# Nanobody edits against a BON domain-containing protein

An arginine on a helix near the N-terminus stood out at this site, beside strands rich in valine and isoleucine. The target was a BON domain-containing protein from the Terrabacteria group, possibly a single domain of it, and the binder was a nanobody.

Target sequence: MPLEDKQTRRLVEREVAKHPIDSSLMTVAVINGVAYLGGRAGPLRGALGRGVDVKRELGLIAEAVSQLRGIQDVVNDVQLGL

Starting nanobody: QVQLVESGGGLVQAGGSLRLSCAASGFISSAFPMAWYRQAPGKEREWVAAITVSDGRKKYADSVKGRFTISRDNAKNTVYLQMNSLKPEDTAVYYCYVLLEEQYWGQGTQVTVSA

Predicted complex (target, then binder):
């Protein structure tokens, strides 16, 4: 049995927040140990966002999330652009 | 207030079909992944299927792949489970599920498949 989805979602949200993208319009859900990343993501404003490849960062996020306790798979449905 | 209400269960012969419905209220169901679970007597509740926010992304337990189809009608705020080629081992109470700020379950609908 997977861990409680609510607790696992919080771990995923914390992981997403560590990455240098604007994730304010992203959504996170967890069902049966599968993380579902949705919504929209874009570059951070100003100098922090310069040179950041958001698509590449989303891939790194998916990889990091896949390694969290209680996660057996990640579905990345995030759209680029705010 | 968030509410999930399942319907469409019943008694059916093996090989038959049923369509379950999960009417959602108190939230916009199309903005979240949703799932079906089932619980047979004496067993733990097990995941059956999930549908994502994006089109075409559906996941199924191995035991139901090719026989069950999850879908949604966003205009009706409703999720469906089409169950074909039913087997006695599909006999269970079927529950609709969503994770919002809390976990929400429906009351369940009984599916009984006779040999």
């Amino acid at each position: 049995m997977p861990l409680e989805d609510k607790q696992t979602r919080r771990l995923v949200e914390r992981e997403v927040a560590k990455h240098p993208i604007d994730s304010s319009l992203m959504t996170v859900a967890v069902i049966n140990g599968v993380a579902y990343l949705g919504g929209r993501a874009g570059p951070l404003r100003g100098a922090l966002g310069r040179g950041v490849d958001v698509k590449r960062e989303l891939g790194l996020i998916a990889e990091a999330v896949s390694q969290l306790r209680g996660i057996q798979d990640v579905v990345n449905d995030v759209q680029l652009g705010l | 207030q968030v509410q999930l209400v399942e319907s469409g269960g019943g008694l059916v012969q093996a090989g038959g079909s049923l369509r379950l419905s999960c009417a959602a209220s108190g939230f916009i169901s199309s903005a979240f992944p949703m799932a079906w679970y089932r619980q047979a007597p004496g067993k733990e509740r097990e995941w059956v299927a999930a549908i994502t926010v994006s089109d075409g992304r559906k996941k199924y337990a191995d035991s139901v792949k090719g026989r069950f189809t999850i879908s949604r009608d966003n205009a009706k705020n409703t999720v469906y489970l089409q169950m074909n080629s039913l087997k006695p081992e599909d006999t269970a109470v079927y529950y609709c599920y969503v994770l919002l700020e809390e976990q929400y379950w429906g009351q369940g609908t009984q599916v009984t498949v006779s040999a």

Every binding outcome here came from scoring the interface of a predicted structure, so neither structures nor outcomes were measured. Numbering runs sequentially along each chain and follows no antibody scheme.

At the start, the binder's CDR3 lay against that arginine, target R9. CDR1 covered target A29, I31 and Y36, while CDR2 reached target D73 and D77. Each round edited the current lead, the best design up to that point. Residues belong to the binder unless marked as the target's.

## Round 1: R57Y

R57 in CDR2 rested on target V75 and formed a salt bridge with target D77. With tyrosine there, predicted affinity stayed about level, and the edit was not kept. Y57 retained the valine contact without the salt bridge, suggesting that this charge pair was dispensable.

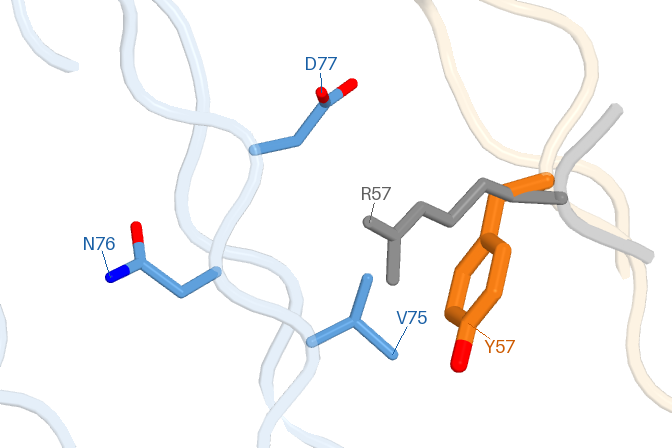
R57Y near target V75, N76 and D77, with the old side chain in gray, the new one in orange and target residues in blue. In every panel, a dashed line is a polar contact in that particular model; the text follows the consensus of the predictions, so the two can differ.

## Round 2: K59Y

K59 in CDR2 lay along target V34 and paired with target D73. The tyrosine variant was less likely to bind, by the model. It had no reliable pose, but a neutral ring cannot form the lysine's salt bridge, which may have been the cost.

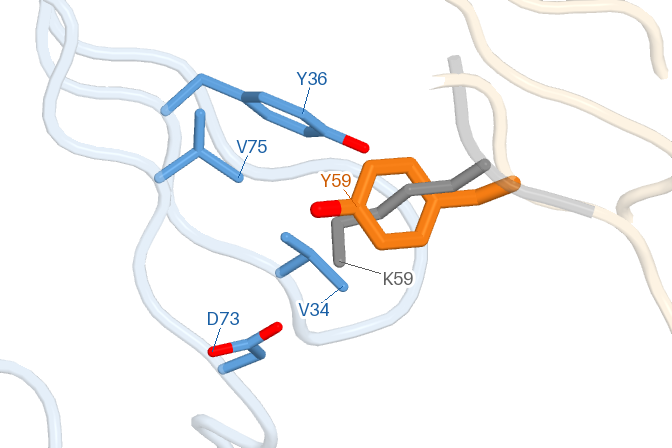
K59Y beside target V34, Y36, D73 and V75.

## Round 3: P33A+A50G+T52K

P33 in CDR1 sat against target A29 and Y36. In CDR2, T52 pressed on the same tyrosine and A50 grazed it. Predicted affinity decreased, and the binder could not be placed with confidence. Trimming two side chains and adding a charge may have spoiled the fit around the ring.

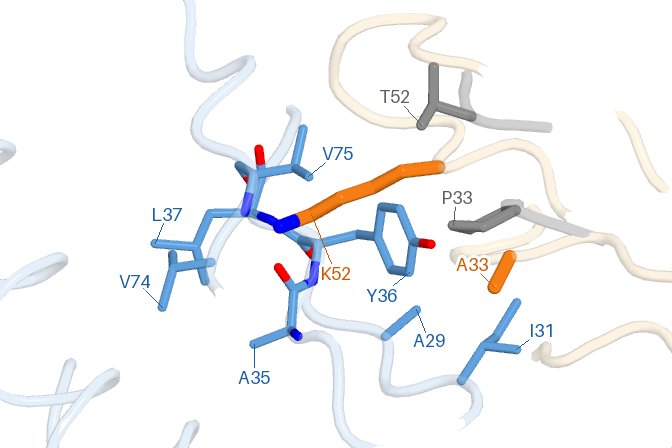
T52K and P33A overlaid on the earlier design's pose, near target A29, I31 and Y36.

## Round 4: S54K

S54 in CDR2 touched target D77 and hydrogen-bonded to it. The model rated the lysine variant about as likely to bind, so serine stayed. K54 still met the aspartate but made neither a hydrogen bond nor a salt bridge, so a nearby opposite charge apparently offered no net gain.

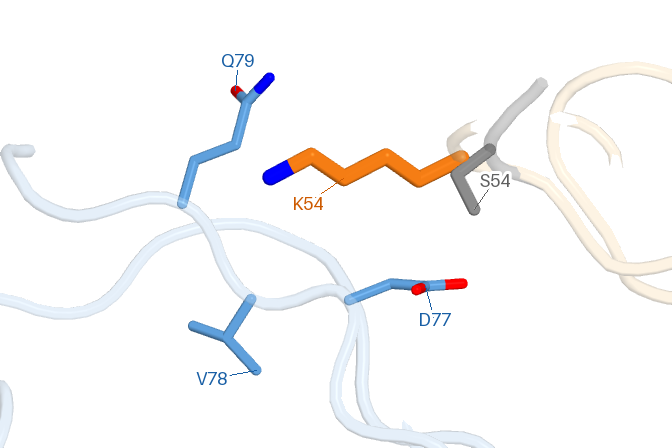
S54K with target D77, V78 and Q79.

## Round 5: Y97N

Y97, at the base of CDR3, only brushed target D5, V30 and I31. Asparagine decreased predicted affinity and left the pose uncertain. Such light contacts hardly explained the loss, though the ring may have sheltered a nonpolar patch that a small amide could not.

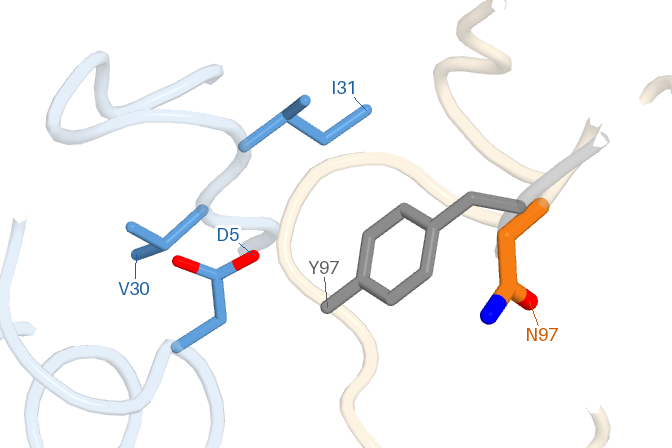
Y97N superimposed on the earlier design's pose, beside target D5, V30 and I31.

## Round 6: P33H

This edit changed only the CDR1 proline that rested on target A29 and Y36. By the model, binding became less likely. No dependable pose emerged; histidine may have been too bulky, or the loop may have needed proline's rigidity.

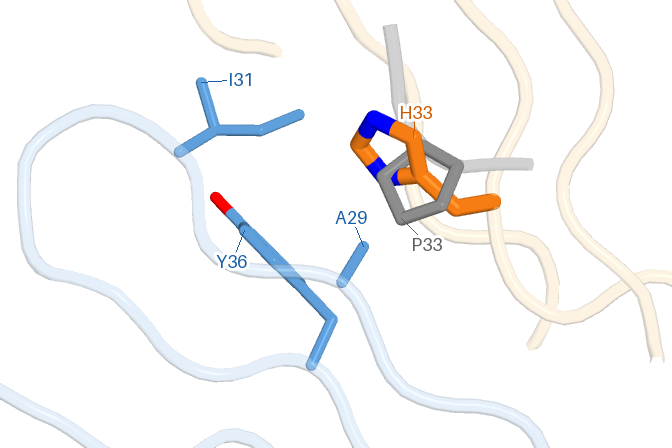
P33H among target A29, I31 and Y36.

## Round 7: S54D+K59R+Y97R

S54 and K59 engaged target D77 and D73, respectively, while Y97 skimmed target D5, V30 and I31. Together the edits decreased predicted affinity, and the model found no convincing placement. An acid facing target D77 or an arginine beside nonpolar residues could have been responsible, but the effects were not separated.

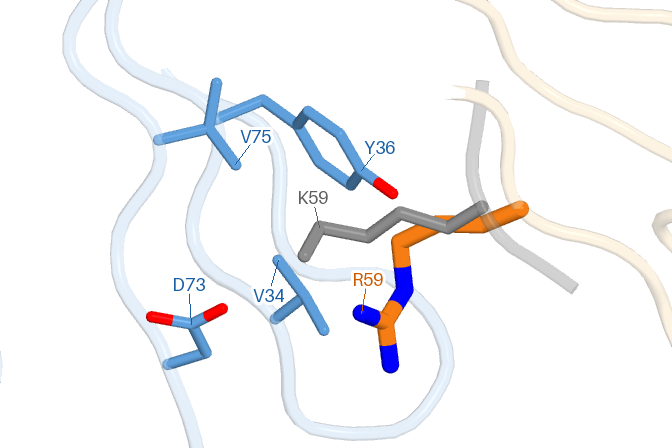
K59R near target V34, Y36, D73 and V75.

## Round 8: L99F

L99 in CDR3 leaned on target R9. Phenylalanine brought a large increase in predicted affinity, and this variant replaced the starting design as the current lead.

F99 reached target K6, R9 and V30, spanning helix and strand. Its flat ring plausibly suited the valine and the long carbon stems of the two basic residues. The gain came even though P33 lost its contact with target A29 and E102 its salt bridge with target K6.

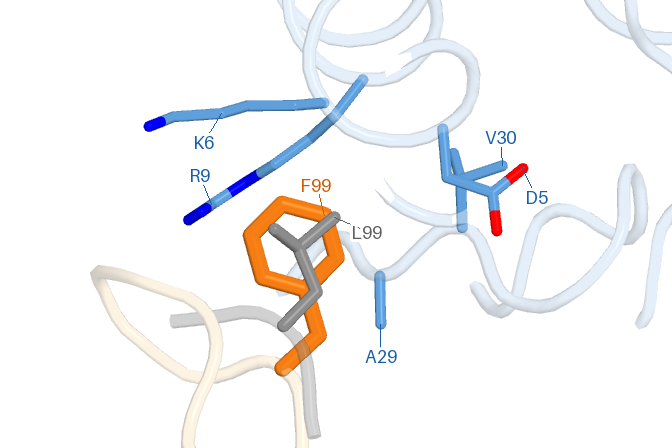
L99F with target K6, R9, A29 and V30.

## Round 9: F99E+L100W+E101V

In CDR3, F99 contacted target K6, R9 and V30, and the backbones of L100 and E101 hydrogen-bonded to that arginine. The variant was less likely to bind than the current lead, by the model.

E99 touched target R9 and A29, made a salt bridge with the arginine and hydrogen-bonded to the backbone of target V30. Both neighboring backbone bonds survived, and Q103 gained contact with target K6. The new polar bonds may not have repaid the cost of taking glutamate out of water, although the other edits could also have contributed.

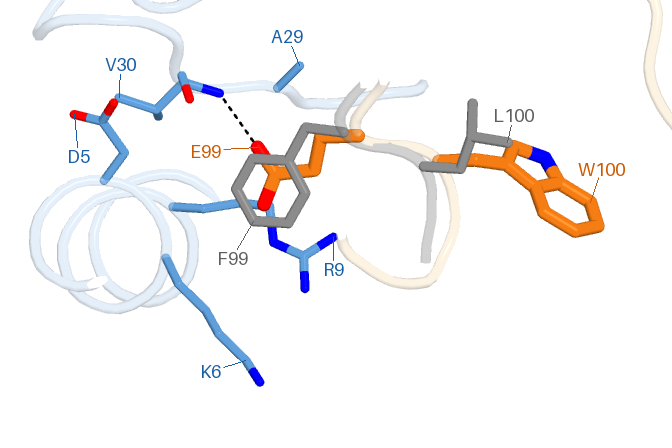
F99E and L100W beside target K6, R9, A29 and V30.

## Round 10: F32I+P33M+S54D

In CDR1, F32 grazed target T27 and P33 now sat on target I31 and Y36. S54 lightly touched target D77. Predicted affinity decreased sharply, with no trustworthy pose. Losing the proline and bringing two acids together were both plausible causes.

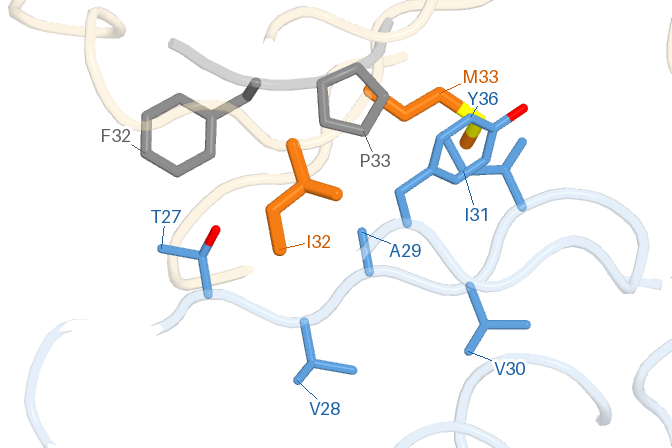
P33M and F32I laid over the earlier design's pose, near target T27, I31 and Y36.

## Round 11: K58T

K58 in CDR2 had no lasting contact with the target. Predicted affinity was essentially unchanged by threonine, and the current lead stood. T58 made no stable contact either, consistent with a position outside the interface.

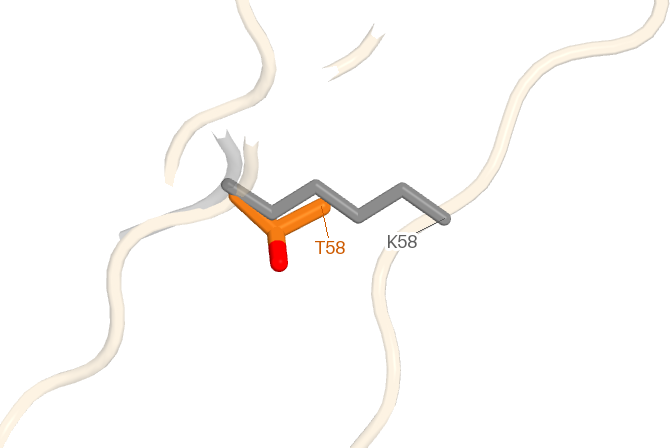
K58T, with no target residue close enough to be drawn.

## Round 12: A35P+A50V+F99E

A35 in CDR1 met target I31, A50 brushed target Y36, and F99 lay across target K6, R9 and V30. The model judged this combination less likely to bind.

P35 and V50 both touched target I31, E99 met target A29 and formed a salt bridge with target R9, and Q103 reached target K6. However, K59 left target V34, Y97 left target I31, and E101 lost its backbone bond to target R9. These scattered losses suggested that the binder had shifted to a poorer fit.

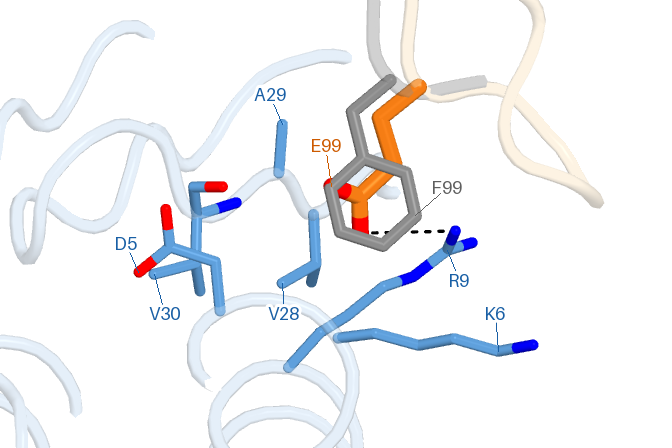
F99E near target K6, R9, A29 and V30.

## Round 13: F32Y+A35G+Q103L

F32 skimmed target T27 and A35 rested on target I31. Q103 in CDR3 lay against target P2 and hydrogen-bonded to its backbone. A large decrease in predicted affinity followed, and the pose was unresolved. Glycine removed a packing methyl group and leucine a hydrogen-bonding amide, either of which might have mattered.

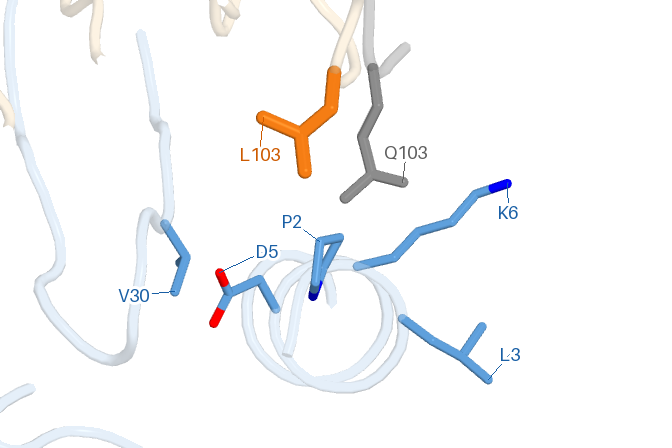
Q103L overlaid on the earlier design's pose, beside target P2, L3, D5 and K6.

## Round 14: D55S+F99V+L100F

D55 in CDR2 had no stable target contact. F99 touched target K6, R9 and V30, and the backbone of L100 bonded to the arginine. Predicted affinity increased, and all three edits were carried into the current lead.

V99 settled against target R9 and A29, and Q103 gained contact with target K6. F100 only grazed target R9, while S55 found no steady partner. Compact, branched valine may have fitted well between helix and strand, but this round alone could not apportion the credit.

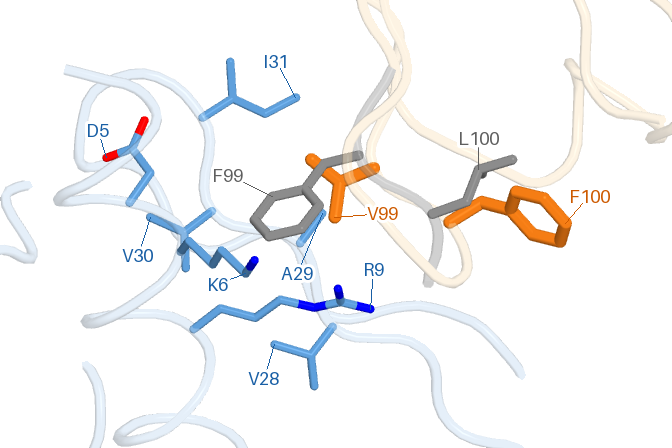
F99V and L100F with target K6, R9, A29 and V30.

## Round 15: A31I+F32L+V99F

A31 in CDR1 made no consistent contact, F32 now rested on target T27, and V99 met target R9 and A29. By the model, the edited binder was far less likely to bind.

Binder I31 brushed target T27, L32 lost steady contact, and F99 lay on target K6 and R9. P33 regained target A29, but Y97 and framework Y37 came away from target I31, and E101 lost its bond to target R9. The larger side chain at 99 may have displaced its neighbors, with the CDR1 edits possibly adding to the loss.

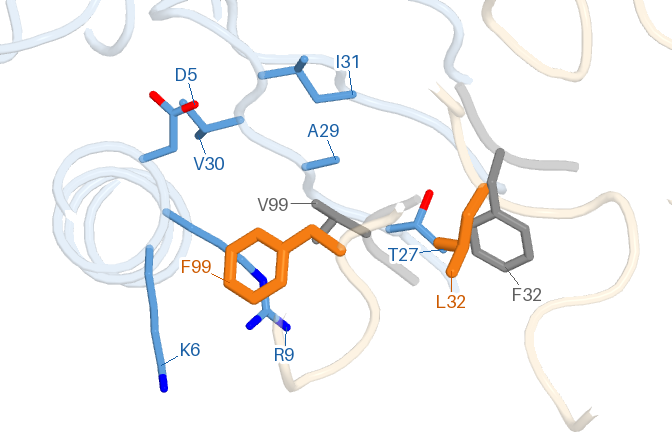
V99F and F32L near target K6, R9, T27 and I31.

## Round 16: Y97V+F100W+E102R

Within CDR3, Y97 pressed on target I31, while F100 and E102 made glancing contact with target R9. Predicted affinity decreased steeply, and no pose was reliable. Valine may have been too short to replace the tyrosine, and R102 may have repelled the target's arginine.

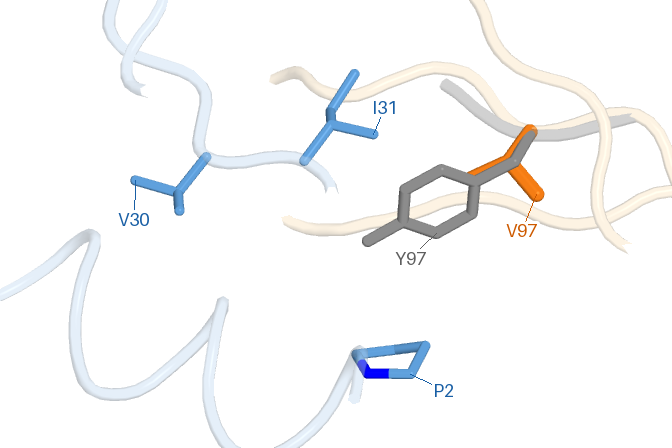
Y97V superimposed on the earlier design's pose, with target P2, V30 and I31.

## Round 17: P33Y+S54N+R57E

P33 sat on target I31 and Y36, S54 hydrogen-bonded to target D77, and R57 just reached target V75. Binding became much less likely, by the model, which could not settle on a placement. The result matched the earlier replacements of P33, although glutamate near target D77 could also have hurt.

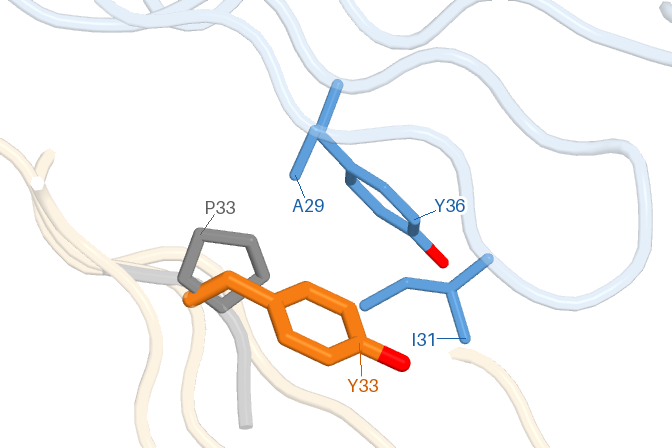
P33Y beside target A29, I31 and Y36.

## Round 18: T52L+V99R+E102W

T52 contacted target Y36, V99 lay against target R9 and A29, and E102 grazed that arginine. These edits greatly decreased predicted affinity and left the pose in doubt. All three added bulk, and R99 would have put a positive charge next to target R9, so crowding or repulsion seemed likely.

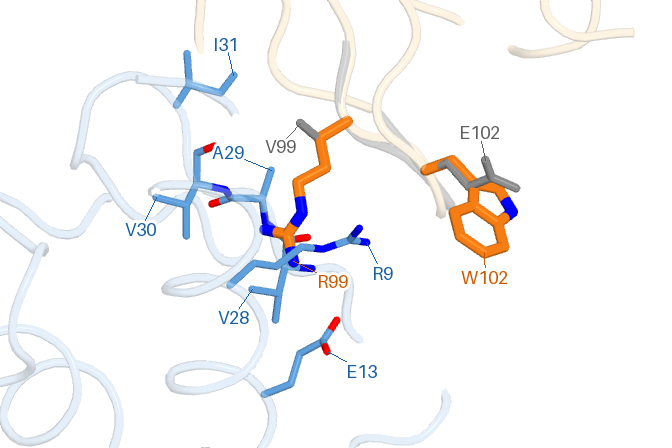
V99R and E102W laid over the earlier design's pose, near target R9, E13 and A29.

## Round 19: V99F

V99, which touched target R9 and A29, was returned to phenylalanine with S55 and F100 left in place. The variant was far less likely to bind, by the model, so valine stayed.

F99 met target K6 and R9 but lacked the contact with target V30 seen in round 8. P33 gained target A29 and T52 gained target V75, while Y37 again lost target I31. This single edit showed that the model preferred valine in this setting. Because phenylalanine had earlier beaten leucine, size alone was no explanation; side-chain shape and the neighboring residue at 100 may both have mattered.

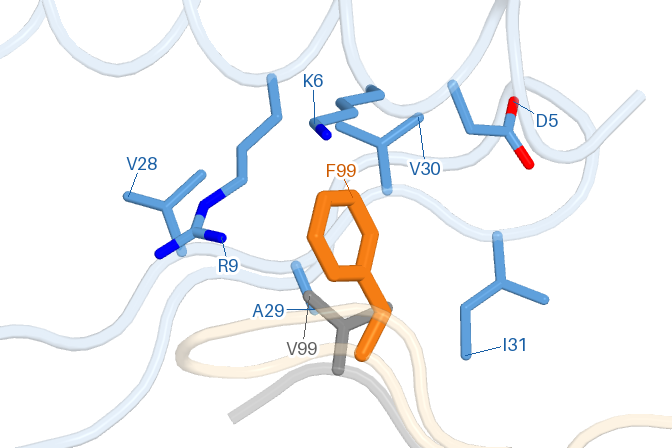
V99F among target K6, R9, A29, V30 and I31.

## The final design: D55S+L99V+L100F

The best design overall came from round 14. It had a confidently modelled interface and was far more likely to bind than the starting nanobody, by the model.

Final nanobody: QVQLVESGGGLVQAGGSLRLSCAASGFISSAFPMAWYRQAPGKEREWVAAITVSSGRKKYADSVKGRFTISRDNAKNTVYLQMNSLKPEDTAVYYCYVVFEEQYWGQGTQVTVSA

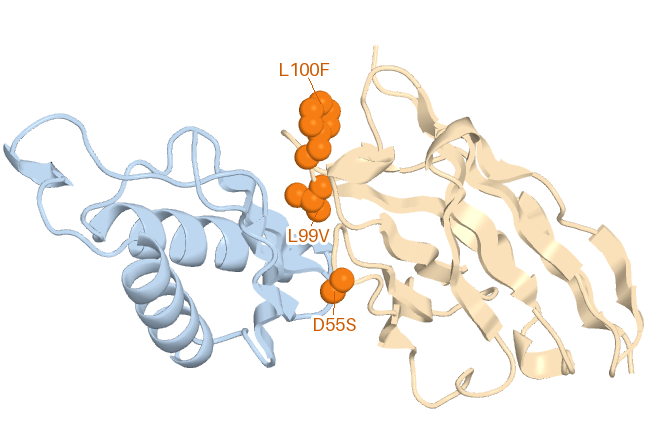
The whole final complex, with the target in pale blue, the binder in pale orange and the side chains that differ from the start as orange spheres.

## What the predictions favored

The predictions favored close nonpolar packing around target I31, supplied by P33, A35, Y37 and Y97, with P33 and T52 covering target Y36. Single edits supported keeping proline at 33, tyrosine at 97, and lysine at 59, where it lay on target V34 and paired with target D73. Around this core, F32 met target T27 and framework W47 met target N32.

At the helix, the model preferred a hydrophobic side chain at 99 against target R9, specifically valine in the final loop. The backbone of E101 bonded to that arginine, Q103 bonded to the backbone of target P2, and framework W105 rested on the same proline. Positions 54, 57 and 58 each tolerated a single edit without benefit.

By these predictions, the edits to avoid were replacing P33, shrinking Y97, removing the charge of K59, and placing phenylalanine at 99 alongside S55 and F100. Charged residues at 99 also appeared only in variants with decreased predicted affinity, even when they made a salt bridge, though none was tested alone.